User: My target is the addiction module toxin RelE from Sphingomonas: MSRIDWTVPALEDLRAIDRWLHKNATPDVAVSIITRIRARARFLEDFPHGGRPHRDGLRILRVIGTSYLIRYRIVADAVQVLRVHHEREDWFVEP

My starting nanobody is: EVQLVESGGGLVQAGGSLRLSCVASGIGANVDDMAWYRQPPGNERDWVATIADDETEYADSVKGRFTVSRDNAKNTLYLQMNSLEPEDTATYYCWDYDKEIWGQGTLVTVSS

How does it sit?

Model: Numbering sequentially along each chain, the binder's Y97 lies across target residues H49 to P53, while its framework Y37, W47 and W102 cover target F47 and H49. Binder acids pair with target arginines: D33 and D53 with R52, E57 with R59, and E100 with R40. All structures and binding effects here come from computation, not experiment.

User: In CDR2, A52 packs against target P53 and E55 has no steady contact. Would A52T with E55I tighten or loosen the grip?

Model: Tighten it greatly, the prediction says, so this becomes the parent. T52 keeps the P53 contact, E57 joins it, and I55 covers target P53 and H54. Nonpolar surface against those rings probably helps, though neither mutation is isolated.

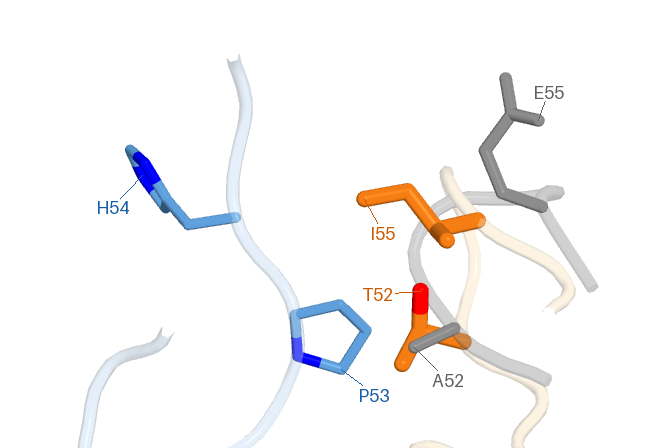
E55I and A52T by target P53 and H54, with old side chains gray, new ones orange and target residues blue. The close-ups each come from a single predicted structure, whose polar contacts are dashed; only those that persist from model to model count as bonds in the text.

User: In CDR3, E100 pairs with target R40 and touches I64. Is E100Q a gain, a loss or neutral?

Model: A large predicted gain, and it carries forward. Q100 hydrogen-bonds to target R40 and the R62 backbone, probably benefiting from an amide that donates as well as accepts. Binder R45 also reaches target F47, and W95 engages target F43 and G50.

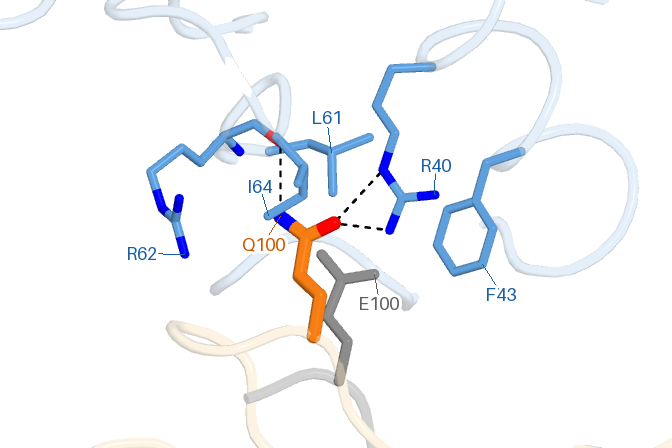
E100Q among target R40, F43, L61, R62 and I64.

User: I55 covers target P53 and H54, K99 grazes R62 and I64, and Q100 bonds to R40 and R62. Does the binder attach better after I55F, K99Q and Q100E?

Model: No, far less well in the model. F55 misses target H54 and Q99 has no steady contact. E100 forms salt bridges with target R40 and R62 but loses the backbone bond, undoing the previous gain and probably explaining much of the drop.

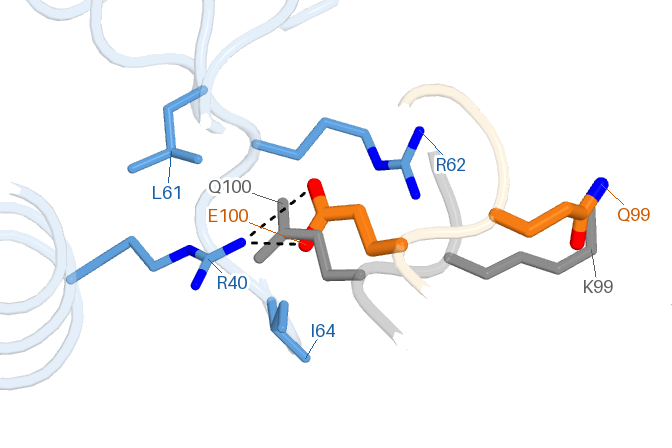
Q100E and K99Q near target R40, L61, R62 and I64.

User: T52 and E57 touch target P53, E57 pairs with R59, and Y97 spans H49 to P53. With T52S, E57L and Y97F, is the complex more or less stable?

Model: About equally stable, as computed, so the parent stays. S52 and L57 still touch target P53, and F97 covers G50 to R52. The salt bridge to R59 and the hydrogen bond to H49 go, suggesting neither is essential.

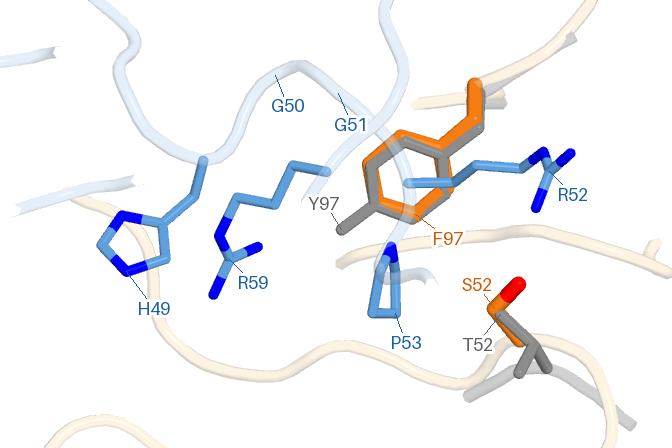
Y97F and T52S by target H49 to P53 and R59.

User: T56 has no steady target contact. Should I expect T56I to boost binding?

Model: No, expect no change. I56 doesn't engage the target either, and the parent stands.

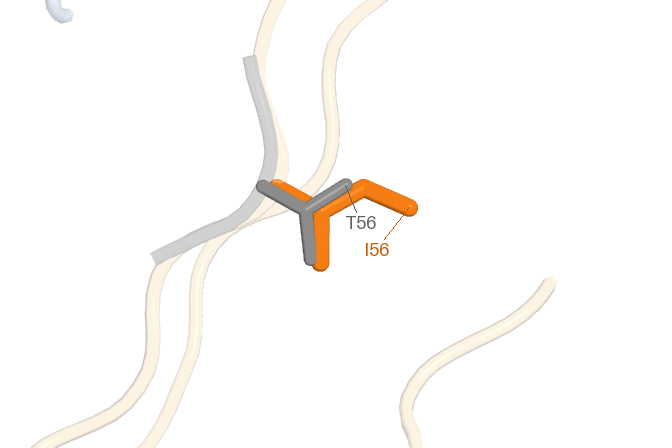
T56I, with no target residue close enough to draw.

User: K99 brushes target R62 and I64, and Q100 bonds to R40 and R62. Would K99S with Q100S tighten or loosen the grip?

Model: Loosen it, by prediction. S99 has no steady contact. S100 keeps target R40 and I64 but seems too short to bond to the R62 backbone as well. Binder D98 also loses its bond to R62.

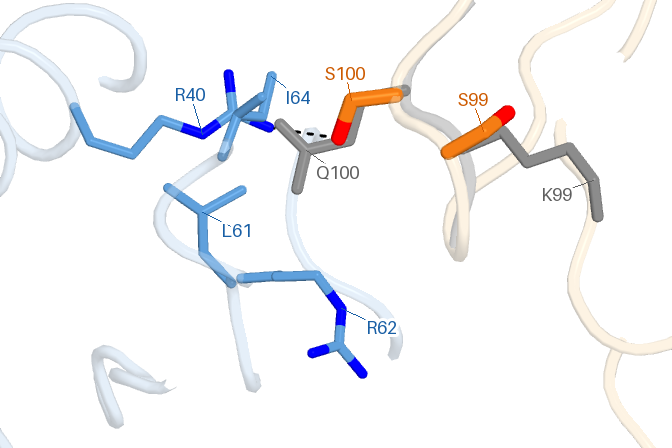
Q100S and K99S near target R40, L61, R62 and I64.

User: I55 covers target P53 and H54, Y97 spans H49 to P53, and D98's backbone bonds to R62. How would you label I55T, Y97N and D98E together?

Model: A large predicted loss. The model cannot place this variant reliably, so contacts explain nothing and no single mutation can be blamed.

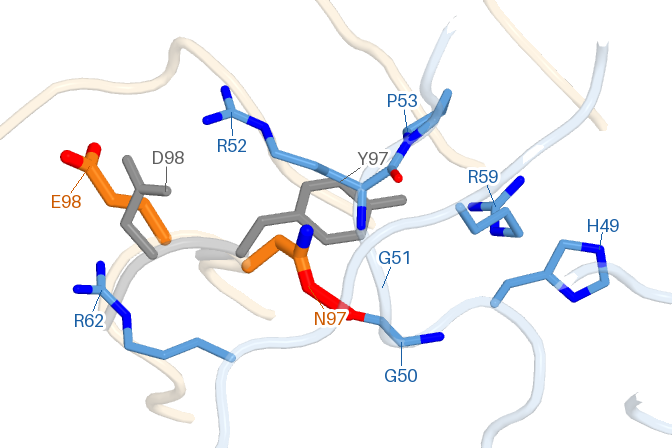
Y97N and D98E with target H49 to P53, R59 and R62.

User: Y97 and D98 still hold that target loop and R62. Does the binder attach better with Y97S and D98H?

Model: No, it is predicted to attach far less well. S97 touches only target R52, and H98 rests on R62 without the hydrogen bond. Lost loop coverage or the lost acid in an arginine-rich area could be responsible.

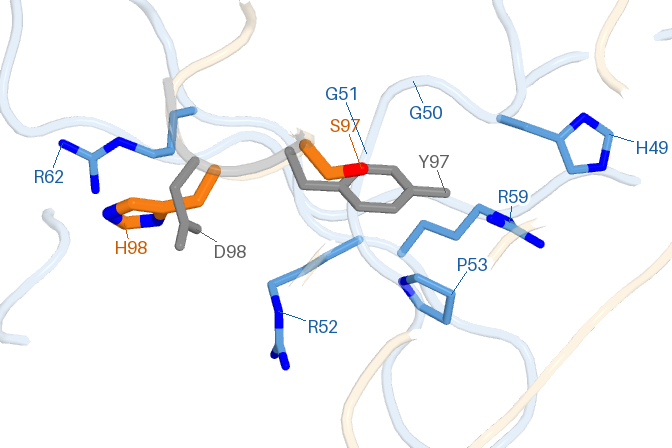
Y97S and D98H near target H49 to P53, R59 and R62.

User: Binder T50 and Y97 both touch target P53, and Y97 bonds to the H49 backbone. Do T50F and Y97F make the complex more or less stable?

Model: Much less stable in the model. Both rings touch target P53, but binder Y37 loses target F47 and E57 loses target R59. Since an earlier variant tolerated Y97F, the bulky F50 is the likelier culprit, perhaps shifting the binder.

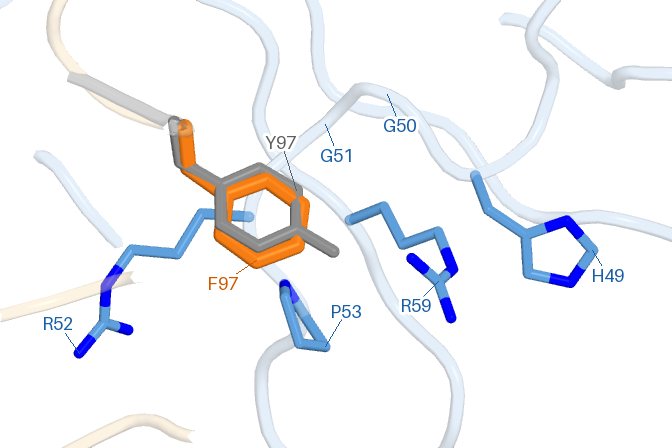
Y97F beside target H49 to P53 and R59.

User: T52 and I55 rest on target P53, I55 also on H54, and D98 bonds to R62. Should I expect a boost from T52E, I55T and D98E?

Model: No, expect a decline. E52 only grazes target P53, T55 has no steady contact, and E98 merely brushes target R52, R62 and I64. Poorer packing around the proline is a plausible cause.

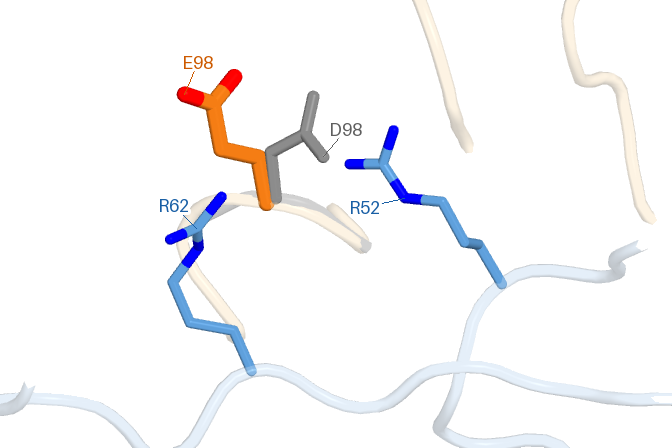
D98E near target R52 and R62.

User: T52 and E57 both touch target P53, and E57 pairs with R59. Would T52S with E57P tighten or loosen the grip?

Model: Loosen it greatly, as modelled. S52 keeps target P53, but P57 loses steady contact and I55 leaves target H54. T52S was tolerated alongside L57, so proline may be distorting the binder's backbone.

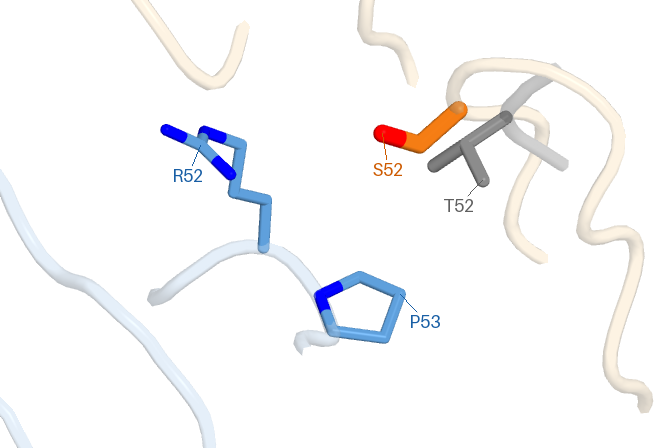
T52S beside target R52 and P53.

User: D33 now rests on target R52, Y97 spans H49 to P53, and K99 grazes R62 and I64. Are D33S, Y97T and K99R together a gain, a loss or neutral?

Model: A predicted gain, making this the parent. S33 keeps target R52, T97 touches only G51, and R99 skims I64. Binder D53 and D98 now pair with target R52, W95 packs on G50, and Q100 reaches L61. A smaller residue 97 may let its neighbours settle closer, but the credit can't be divided.

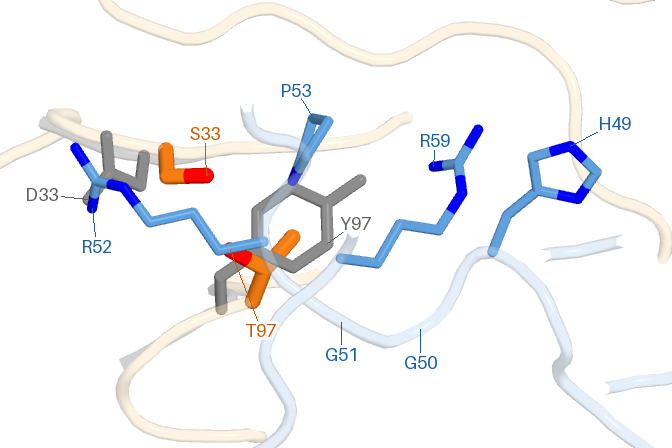
Y97T and D33S by target H49 to P53 and R59.

User: D98 forms a salt bridge with target R52. Does the binder attach better after D98I?

Model: No, far less well by prediction. I98 touches target R52 but cannot balance its charge, and binder D53 loses its bridge too. That arginine appears to need an acid here.

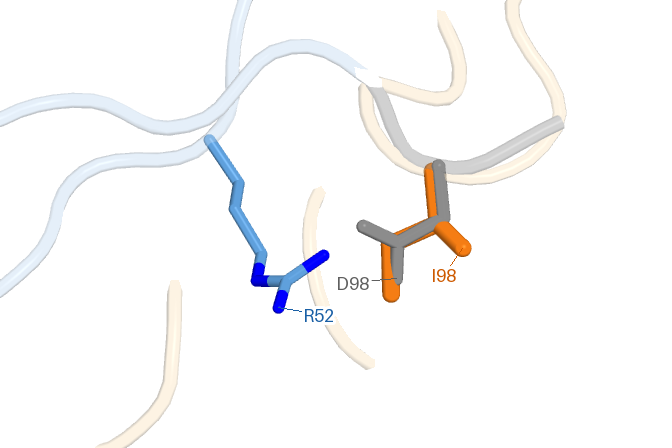
D98I beside target R52.

User: W95 packs on target F43 and G50 and bonds to the G50 backbone. With W95S, is the complex more or less stable?

Model: Much less stable, as computed. S95 has no steady contact, and binder Y37 loses its bond to target H49. Tryptophan's broad ring and NH donor probably anchor this patch in a way serine cannot.

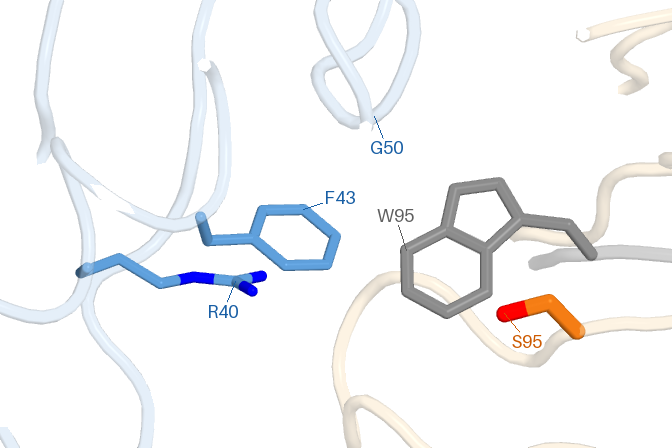
W95S near target R40, F43 and G50.

User: T97 touches target G51. Should I expect T97I to boost binding?

Model: No, expect about the same, so T97 stays. I97 also reaches target R52, which gains a hydrogen bond from S33 but loses its bridge to binder D53. These shifts may cancel.

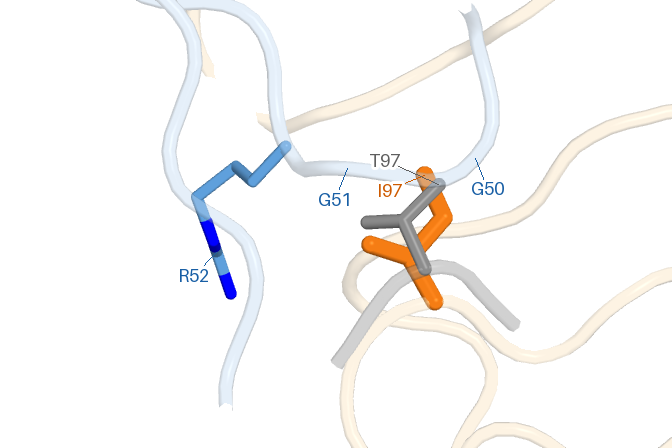
T97I by target G50, G51 and R52.

User: I55 covers target P53 and H54, and T97 touches G51. Would I55L with T97L tighten or loosen the grip?

Model: Neither, the model suggests, so the parent holds. L55 adds target R55 and L97 adds G50, while binder D53 loses its bridge to R52. Both sites seem to accept leucine without profiting.

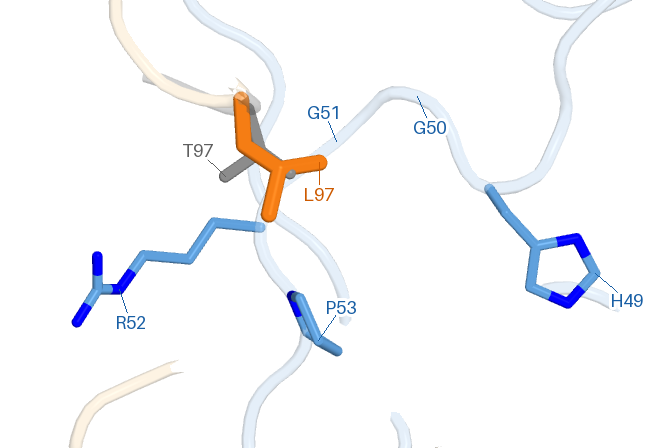
T97L beside target H49 to P53.

User: T52 and I55 pack on target P53, I55 also on H54, and Q100 engages R40, L61, R62 and I64. How would you label T52A, I55D and Q100D together?

Model: A large predicted loss, with no trustworthy pose to read contacts from. Acids return to two positions where earlier gains removed them, which may explain it.

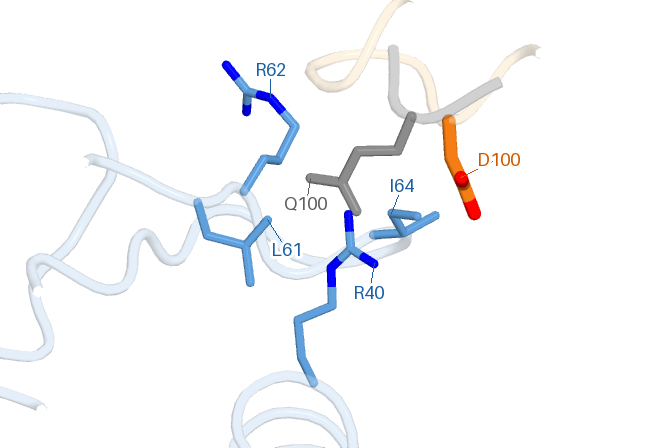
Q100D with target R40, L61, R62 and I64.

User: T97 touches target G51, and Q100 bonds to R40 and the R62 backbone. Does the binder attach better after T97L and Q100A?

Model: No, far less well in the prediction. L97 touches target G51 and R52, A100 keeps only I64, and both salt bridges to R52 vanish. T97L was tolerated before, so losing glutamine's hydrogen bonds is the likelier cause.

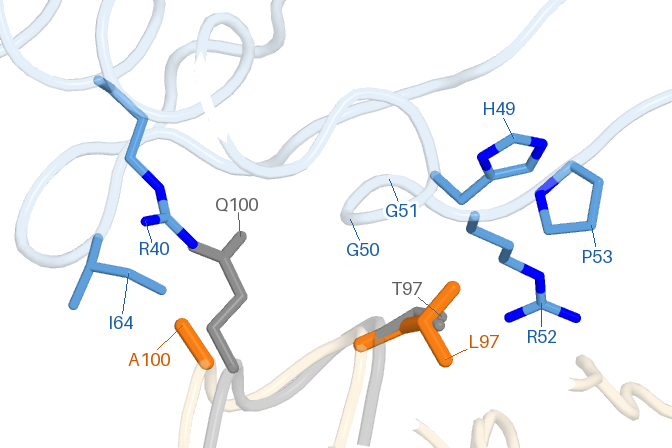
T97L and Q100A near target R40, H49 to P53 and I64.

User: Which design comes out best?

Model: The one carrying D33S, A52T, E55I, Y97T, K99R and E100Q: EVQLVESGGGLVQAGGSLRLSCVASGIGANVDSMAWYRQPPGNERDWVATITDDITEYADSVKGRFTVSRDNAKNTLYLQMNSLEPEDTATYYCWDTDRQIWGQGTLVTVSS

It is predicted to bind far better than the start, with a confidently modelled interface.

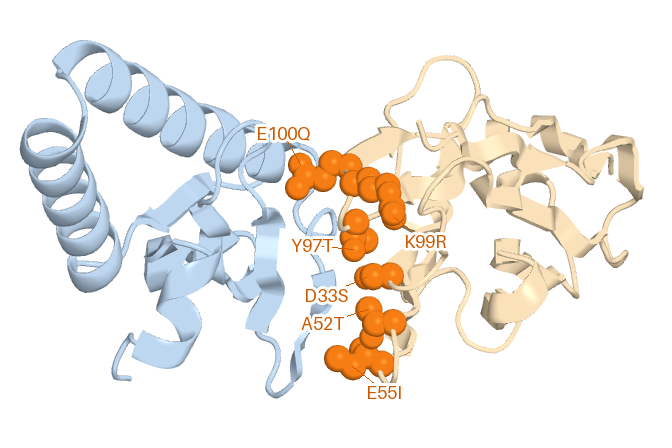
The final complex, target pale blue and binder pale orange, with side chains that differ from the start as orange spheres.

User: What does this target want from a binder?

Model: The predictions favor three features in CDR3: tryptophan at 95 against target F43 and G50, aspartate at 98 facing target R52, and glutamine at 100 bonding to target R40 and the R62 backbone. In CDR2 they favor isoleucine or leucine at 55 over target P53 and H54, with compact residues at 50 and 52. Framework Y37, R45, W47 and W102 cover target F47 and H49, though none is varied here. Binder position 97 accepts threonine, isoleucine or leucine, and 56 seems to matter little.

They disfavor shrinking W95, replacing D98, or putting an acid or a short side chain at 100. On evidence from combined mutations, they also disfavor polar residues at 55, bulk at 50 and proline at 57. Although this surface is rich in arginine, an acid appears to help only where it fits.